User: How can a small helical binder cover a greasy patch on a protein while also satisfying the charged side chains and backbone groups around it? My target is a DUF7344 domain-containing protein from Halobiforma, and the binder has 63 residues.

Target: MAPALDGHDDRDDSQDRGSNGADGSTLPVDAVFDVLASSRRRAVIGHFLERSSADEVPIDDLVDAVARADESNRDAVEIDLRHHHLPALADYGIVALEWTNDRVRYRESPAVERCLEVAADSRLEST

Starting binder: NKIKKIIKKIMYEEKYKFLKWSLKNLKKKIKKNGPTSDLLSFYYLFKKAKKKTKKKLKKIEKQ

In silico complex, binder last:
């Protein structure tokens, strides 16, 4: 008689395995969709993807881009980005926040980028 | 705890809306460009994620 196996382990999903800035790191699929769930987070990522020359921008540039895309009050967008969306993106390793300089650095995330491109109407011509 | 539940529900509702929107766009692309293996793979990936998200929303509603 094989021993009664209960492989149940209550794992607390500490979402970060201590690895920071694993730039080529592959996010789990659920995390990719969590990132992309917010239209404001999609607009932030889209801004970086359209500006291939600069990986680091002032937060105000992101606020302007999101407020414009969203047609929303700029002050409300700024609060939401500073206190919710940018910290969330940093937790996923998508951006690095430099609060003392008020700047945001984008980190490559191929899985997020591919899923965003496929979901949106940005894919053009090459196929 | 009550606040955590509300935030969690809002997050999953946003996720569900995004996945619905994405699947509509993918259907349009498949209709326009044909069902390439790349587009079909993404379609089923998003569809699976949408189903999973709906299940989680139902669980939250039961709590």

Expert: It needs nonpolar side chains that fit the patch and polar partners along the rim. Here, two binder helices cover target F33, A37, V118 and A119, with the target's D30, D34 and R114 nearby. Every structure and outcome here is a computer prediction, with no binding measurements behind it. Each candidate is compared with the parent sequence, meaning the best design so far.

User: Would you keep the L45I change or drop it?

Expert: Keep it; predicted binding improves, and it enters the parent sequence. On helix 2, leucine touches target V29 and F33, while isoleucine touches only F33. Binder N25 also gains contact with target D121, so the different branching may help the binder settle.

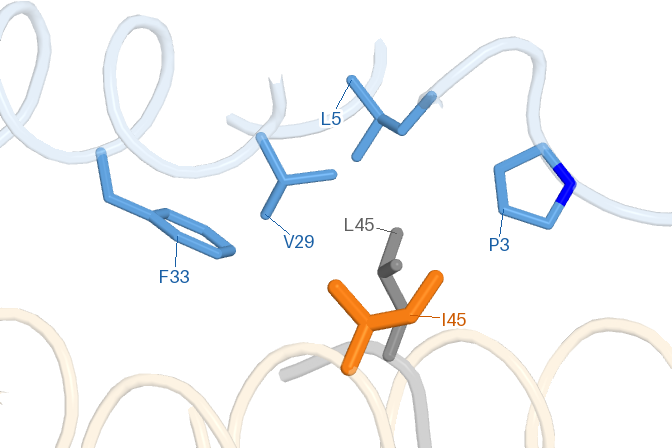
L45I near target V29 and F33, with the old side chain gray, the new one orange and target residues blue. These views use one predicted model apiece and draw its polar contacts as dashes; a bond that most other predictions lack is treated as absent in the text.

User: Does N25S damage the interface?

Expert: Yes, predicted binding suffers greatly. This helix 1 asparagine hydrogen-bonds to the backbone of target A119 and rests against D121. With serine, no reliable binding arrangement emerges, perhaps because it is too short to reach that backbone.

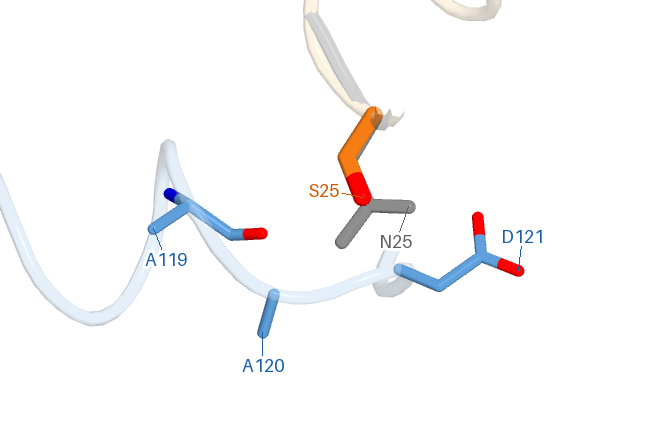
N25S with target A119, A120 and D121.

User: Is it true that L19Y leaves binding unaffected?

Expert: No, binding is expected to drop sharply. The helix 1 leucine lies against target F33, and the candidate cannot be placed with confidence. A bulky ring with a hydroxyl may fit that nonpolar space poorly.

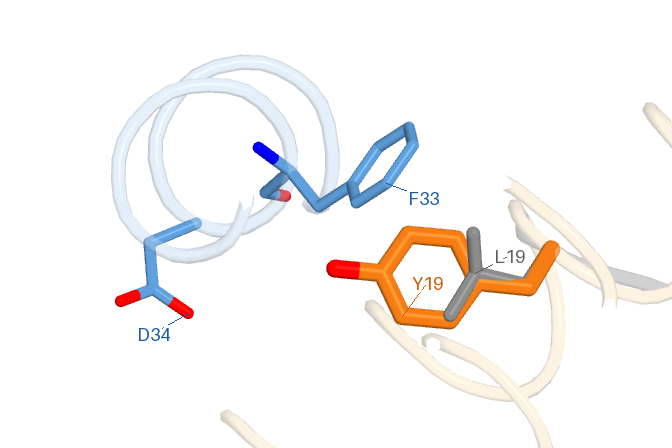
L19Y with target F33 and D34.

User: Up, down or flat: how does K15S with L19I affect binding?

Expert: Far down, in the prediction. Binder K15, on helix 1, lies across target F33 and A37 and forms a salt bridge with D34, while binder L19 also meets F33. The candidate has no dependable placement, and the two effects cannot be separated here.

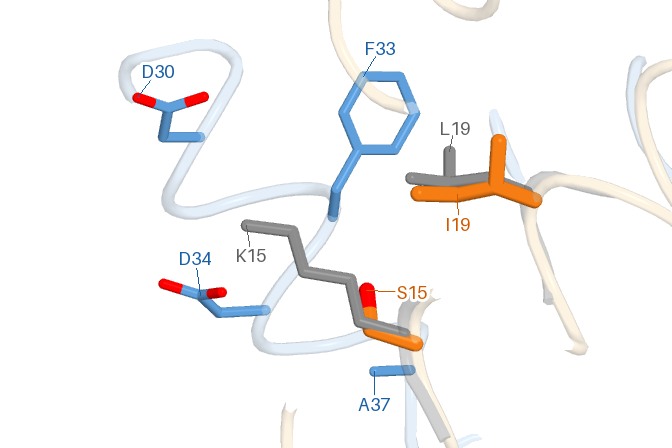
K15S and L19I with target F33, D34 and A37.

User: What is your best estimate: does K52V strengthen, weaken or preserve binding?

Expert: Preserves it, by this prediction, and the parent sequence stays. The helix 2 lysine forms a salt bridge with target D30, whereas valine makes no lasting contact. That bridge seems dispensable.

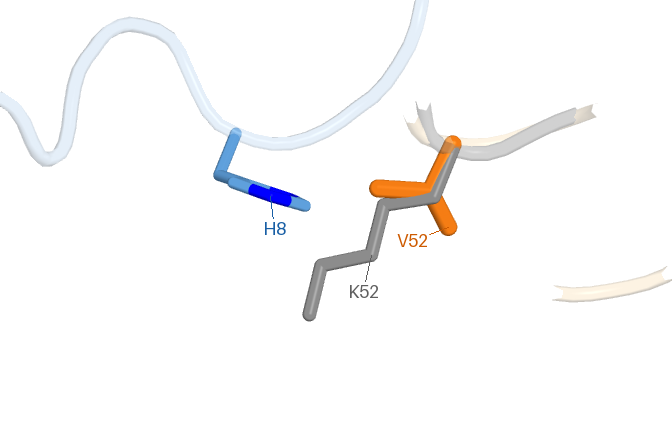
K52V with target H8.

User: Would you keep D38E or drop it?

Expert: Keep it; computed binding improves, so E38 carries forward. Aspartate at this helix 2 position has no steady partner, but glutamate forms a salt bridge with target R114. Its extra methylene probably supplies the reach.

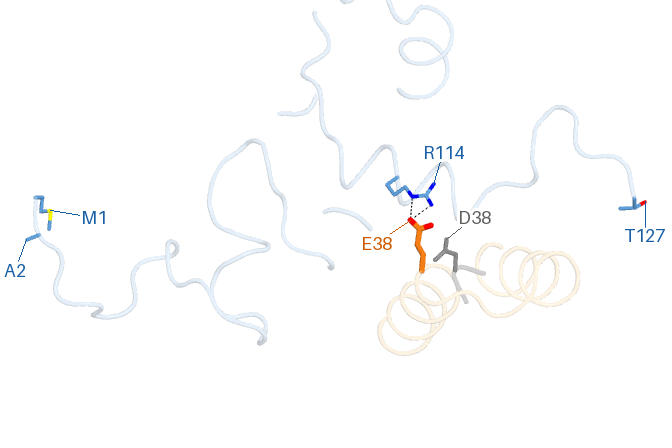
D38E with target R114.

User: Does S22M together with F42Y harm the interface?

Expert: Yes, modelled binding suffers badly. Binder residue 22, on helix 1, still meets target A119, and residue 42, on helix 2, still meets target R114, C115 and V118. However, binder F18 and W21 lose target A119, and W21 also loses A120. Methionine may crowd its neighbours, though the tyrosine hydroxyl could also be responsible.

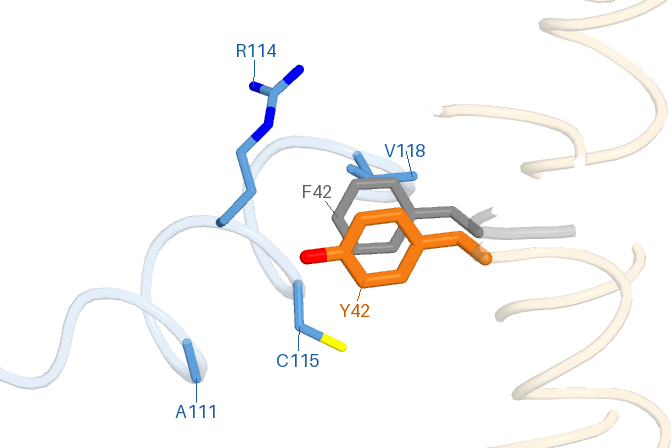
F42Y with target R114, C115 and V118.

User: Would F18H leave binding unaffected?

Expert: No, predicted binding falls steeply. From helix 1, phenylalanine spans target L36, A37, R42 and A119. Histidine leaves the binder's position uncertain, plausibly because a smaller, more polar ring serves this largely nonpolar spot poorly.

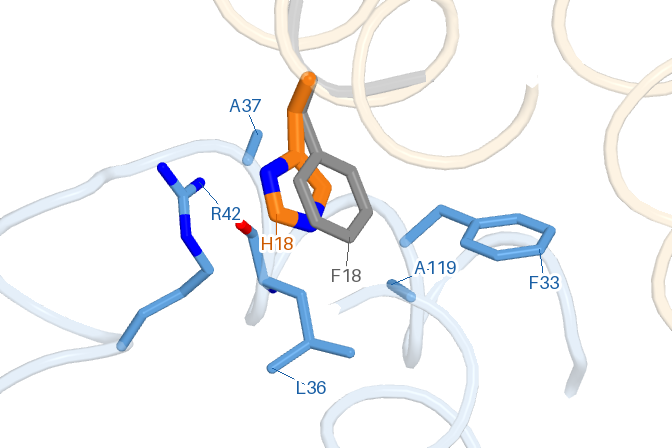
F18H with target L36, A37, R42 and A119.

User: Up, down or flat for E14Y?

Expert: Down, by a large computed margin. In the parent sequence, this helix 1 glutamate touches target A37 and S38; tyrosine retains only A37. Yet binder K15 gains a salt bridge with target D30, and binder F18 reaches target F33, so the contacts do not readily explain the loss.

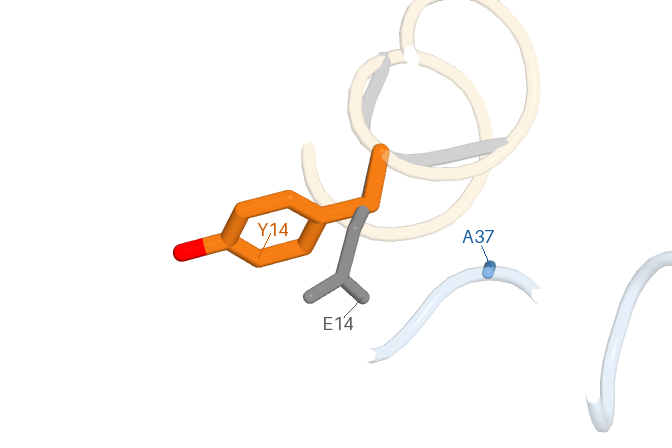
E14Y with target A37.

User: Do you expect K52Y to strengthen, weaken or preserve binding?

Expert: Weaken it, by this prediction. The salt bridge to target D30 disappears, and tyrosine finds no stable partner. Valine loses the same bridge harmlessly, so the cost may come from the large ring itself.

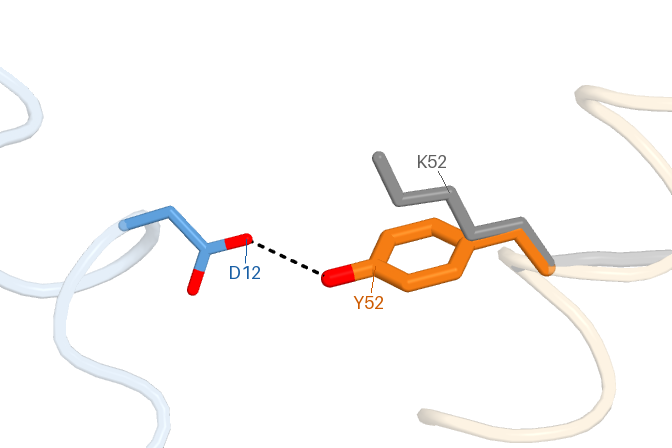
K52Y with target D12.

User: Keep or drop K29L?

Expert: Drop it; predicted binding is much weaker. This helix 1 lysine hydrogen-bonds to the backbone of target E117, V118 and A120, where a helix ends and carbonyl oxygens typically lie exposed. Leucine touches target L124 instead, and its side chain cannot donate those bonds.

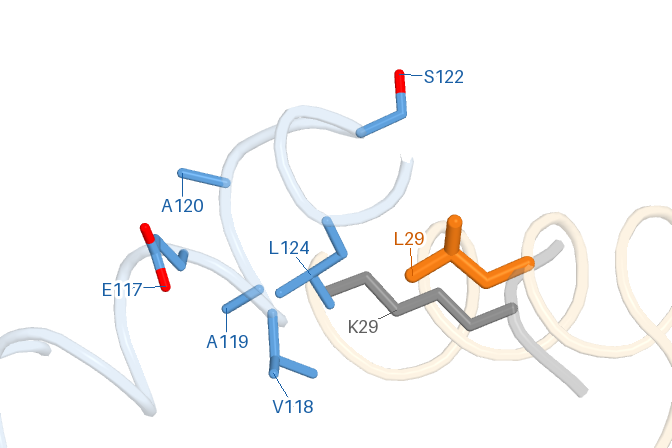
K29L with target E117, V118, A120 and L124.

User: Can you tell me whether K29I damages the interface?

Expert: Yes, binding is expected to suffer heavily. Isoleucine loses the same hydrogen bonds and only grazes target V118 and D121. Binder I45 gains target V29, while binder E14 leaves target A37 and S38. Both nonpolar replacements suggest that lysine's charged tip matters.

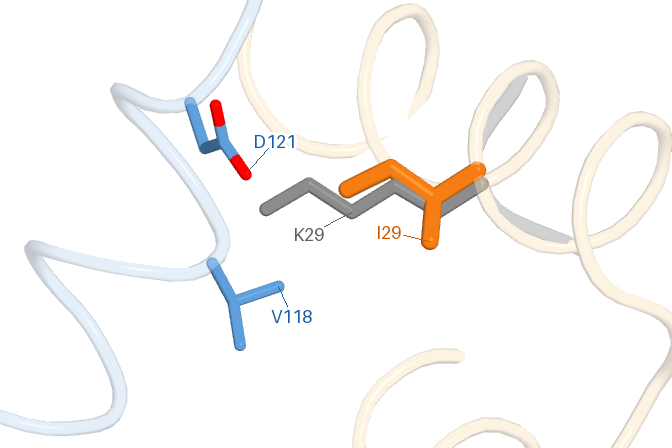
K29I with target V118 and D121.

User: Is binding unaffected by M11H with L26I?

Expert: No, predicted binding rises, and both helix 1 changes join the parent sequence. Methionine has no steady contact, whereas histidine rests against target D34 and hydrogen-bonds to it. Isoleucine keeps leucine's contact with target V118. The binder also shifts, drawing its E14 away from target A37 and S38. The new bond may help, but neither change is tested alone.

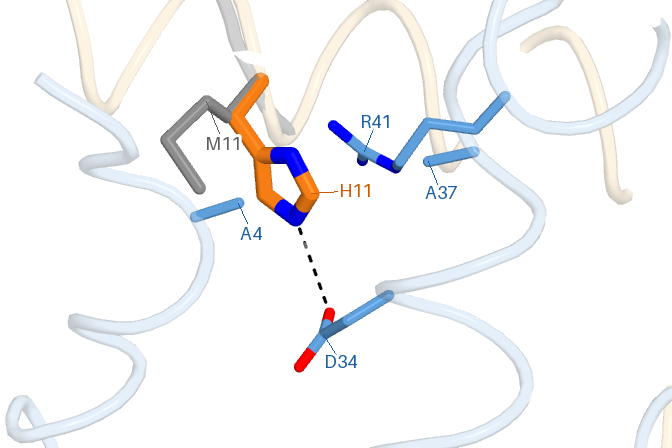
M11H with target D34, A37 and R41.

User: Up, down or flat for K15E plus K29I?

Expert: Sharply down, as modelled, with no trustworthy placement. Glutamate puts a negative charge where lysine pairs with target D34, and isoleucine cannot bond to the target backbone at E117, V118 and A120. K29I is already costly alone, so the share due to K15E is unclear.

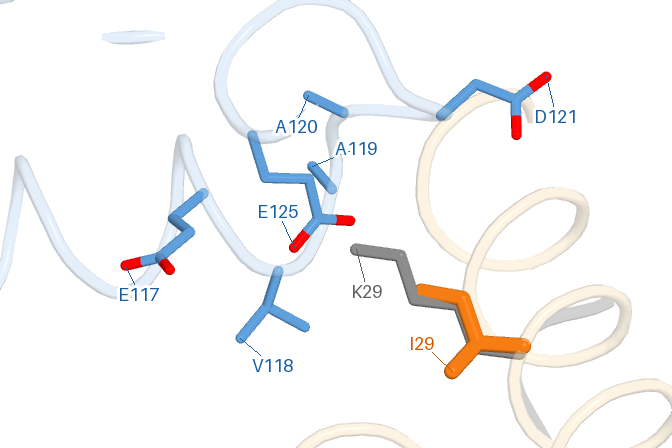
K29I with target E117, V118 and A120.

User: Does H11Y strengthen, weaken or preserve binding?

Expert: Weakens it greatly, by this prediction. Like histidine, tyrosine touches target D34 and hydrogen-bonds to it, and binder N25 even gains contact with target A120. These contacts leave the decline unexplained.

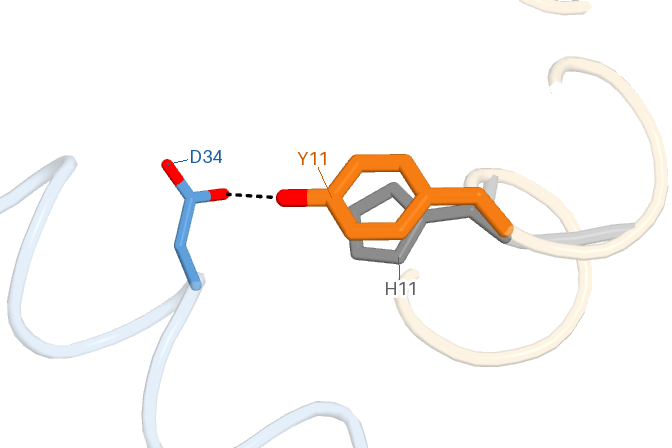
H11Y with target D34.

User: Would you keep E14Q or drop it?

Expert: Either way; computed binding hardly moves, so the parent sequence retains E14. Although the binder shifts, both side chains only brush target A37 and S38, suggesting that the charge contributes little.

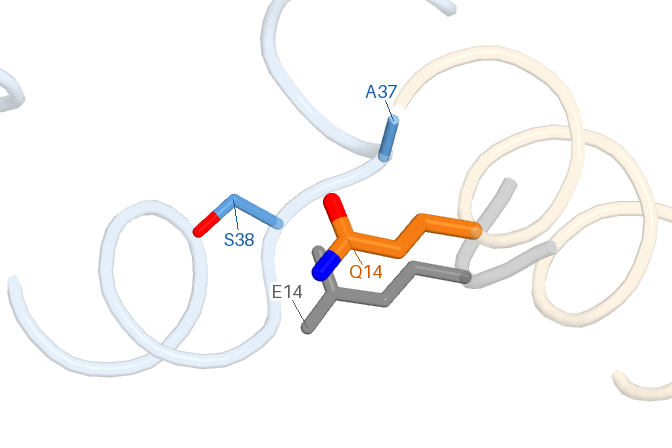
E14Q with target A37 and S38.

User: Does F18L with Q63N damage the interface?

Expert: Yes, predicted binding suffers severely, and no convincing complex emerges. Binder F18 sits against target L36, R42 and A119, while Q63, at the binder's tail, has no lasting contact. Losing the ring is the likelier cause, in line with F18H, though this pair cannot prove it.

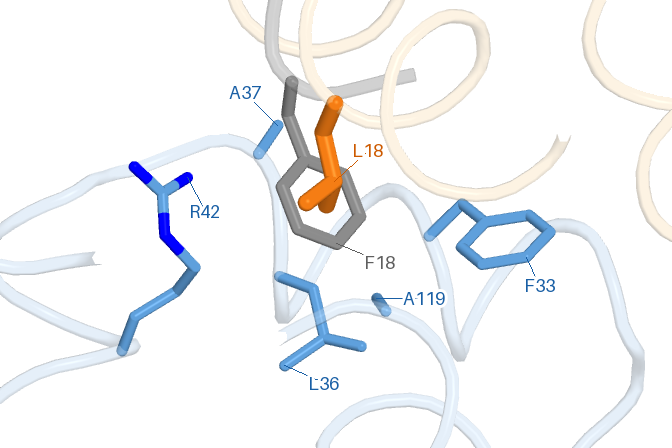
F18L with target L36, R42 and A119.

User: Is it true that K15S alone leaves binding unaffected?

Expert: No, modelled binding drops. Serine keeps contact with target A37 but loses F33 and the salt bridge to D34, and the binder shifts. Lysine seems to do two jobs, covering nonpolar surface with its stem and pairing charges with its tip.

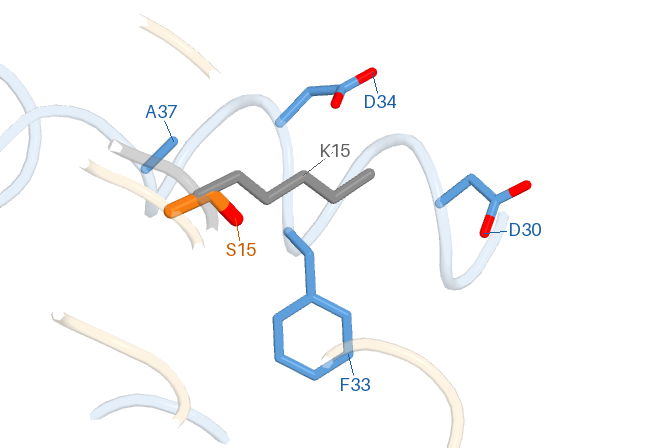
K15S with target F33, D34 and A37.

User: Up, down or flat for E38D?

Expert: Flat, in the prediction, and E38 stays. Returning to aspartate removes the salt bridge with target R114 at no clear cost. Given the earlier gain from glutamate, the bridge's value may depend on the rest of the interface.

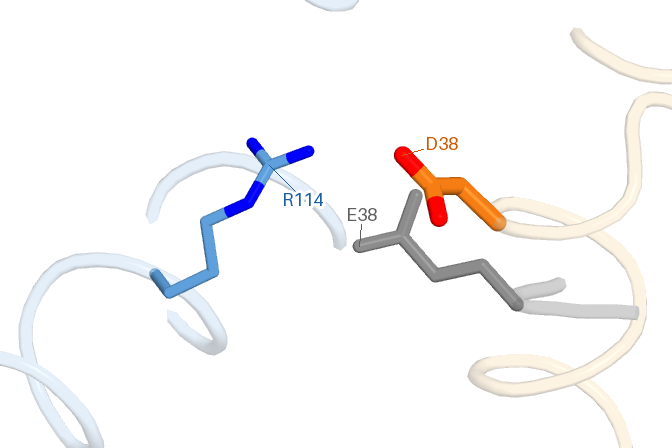
E38D with target R114.

User: Which design comes out best overall?

Expert: The one carrying M11H, L26I, D38E and L45I. Its interface is confidently modelled, and it is predicted to bind far better than the starting design.

Final binder: NKIKKIIKKIHYEEKYKFLKWSLKNIKKKIKKNGPTSELLSFYYIFKKAKKKTKKKLKKIEKQ

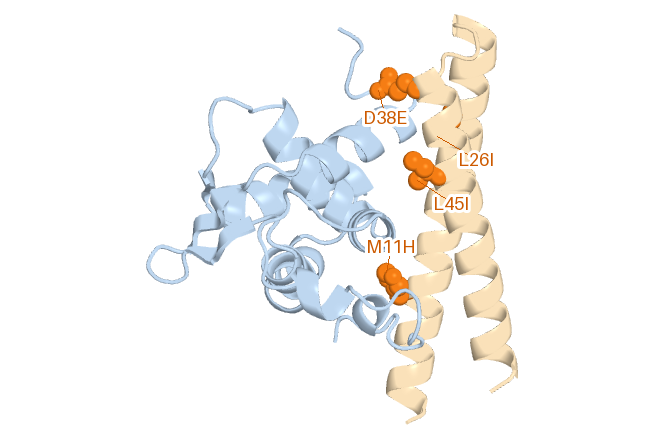
The final complex, with the target pale blue, the binder pale orange and side chains that differ from the start as orange spheres.

User: What does this target want from a binder?

Expert: The predictions favor a closely fitted nonpolar centre. Binder L19, I45, F46 and A49 surround target F33, while binder I26 and F42 cover target V118. Binder F18, W21 and S22 gather around target A119, with phenylalanine preferred at 18.

At the rim, they favor polar side chains with enough reach: lysine at binder position 29 and asparagine at 25 for the target backbone between E117 and A120, and lysine at 15 and histidine at 11 for target D34. The salt bridges from binder E38 and K52 appear more negotiable.

They disfavor nonpolar replacements at binder position 29, serine at 15 or 25, histidine at 18, the S22M and F42Y pair, and tyrosine at 11, 14, 19 or 52.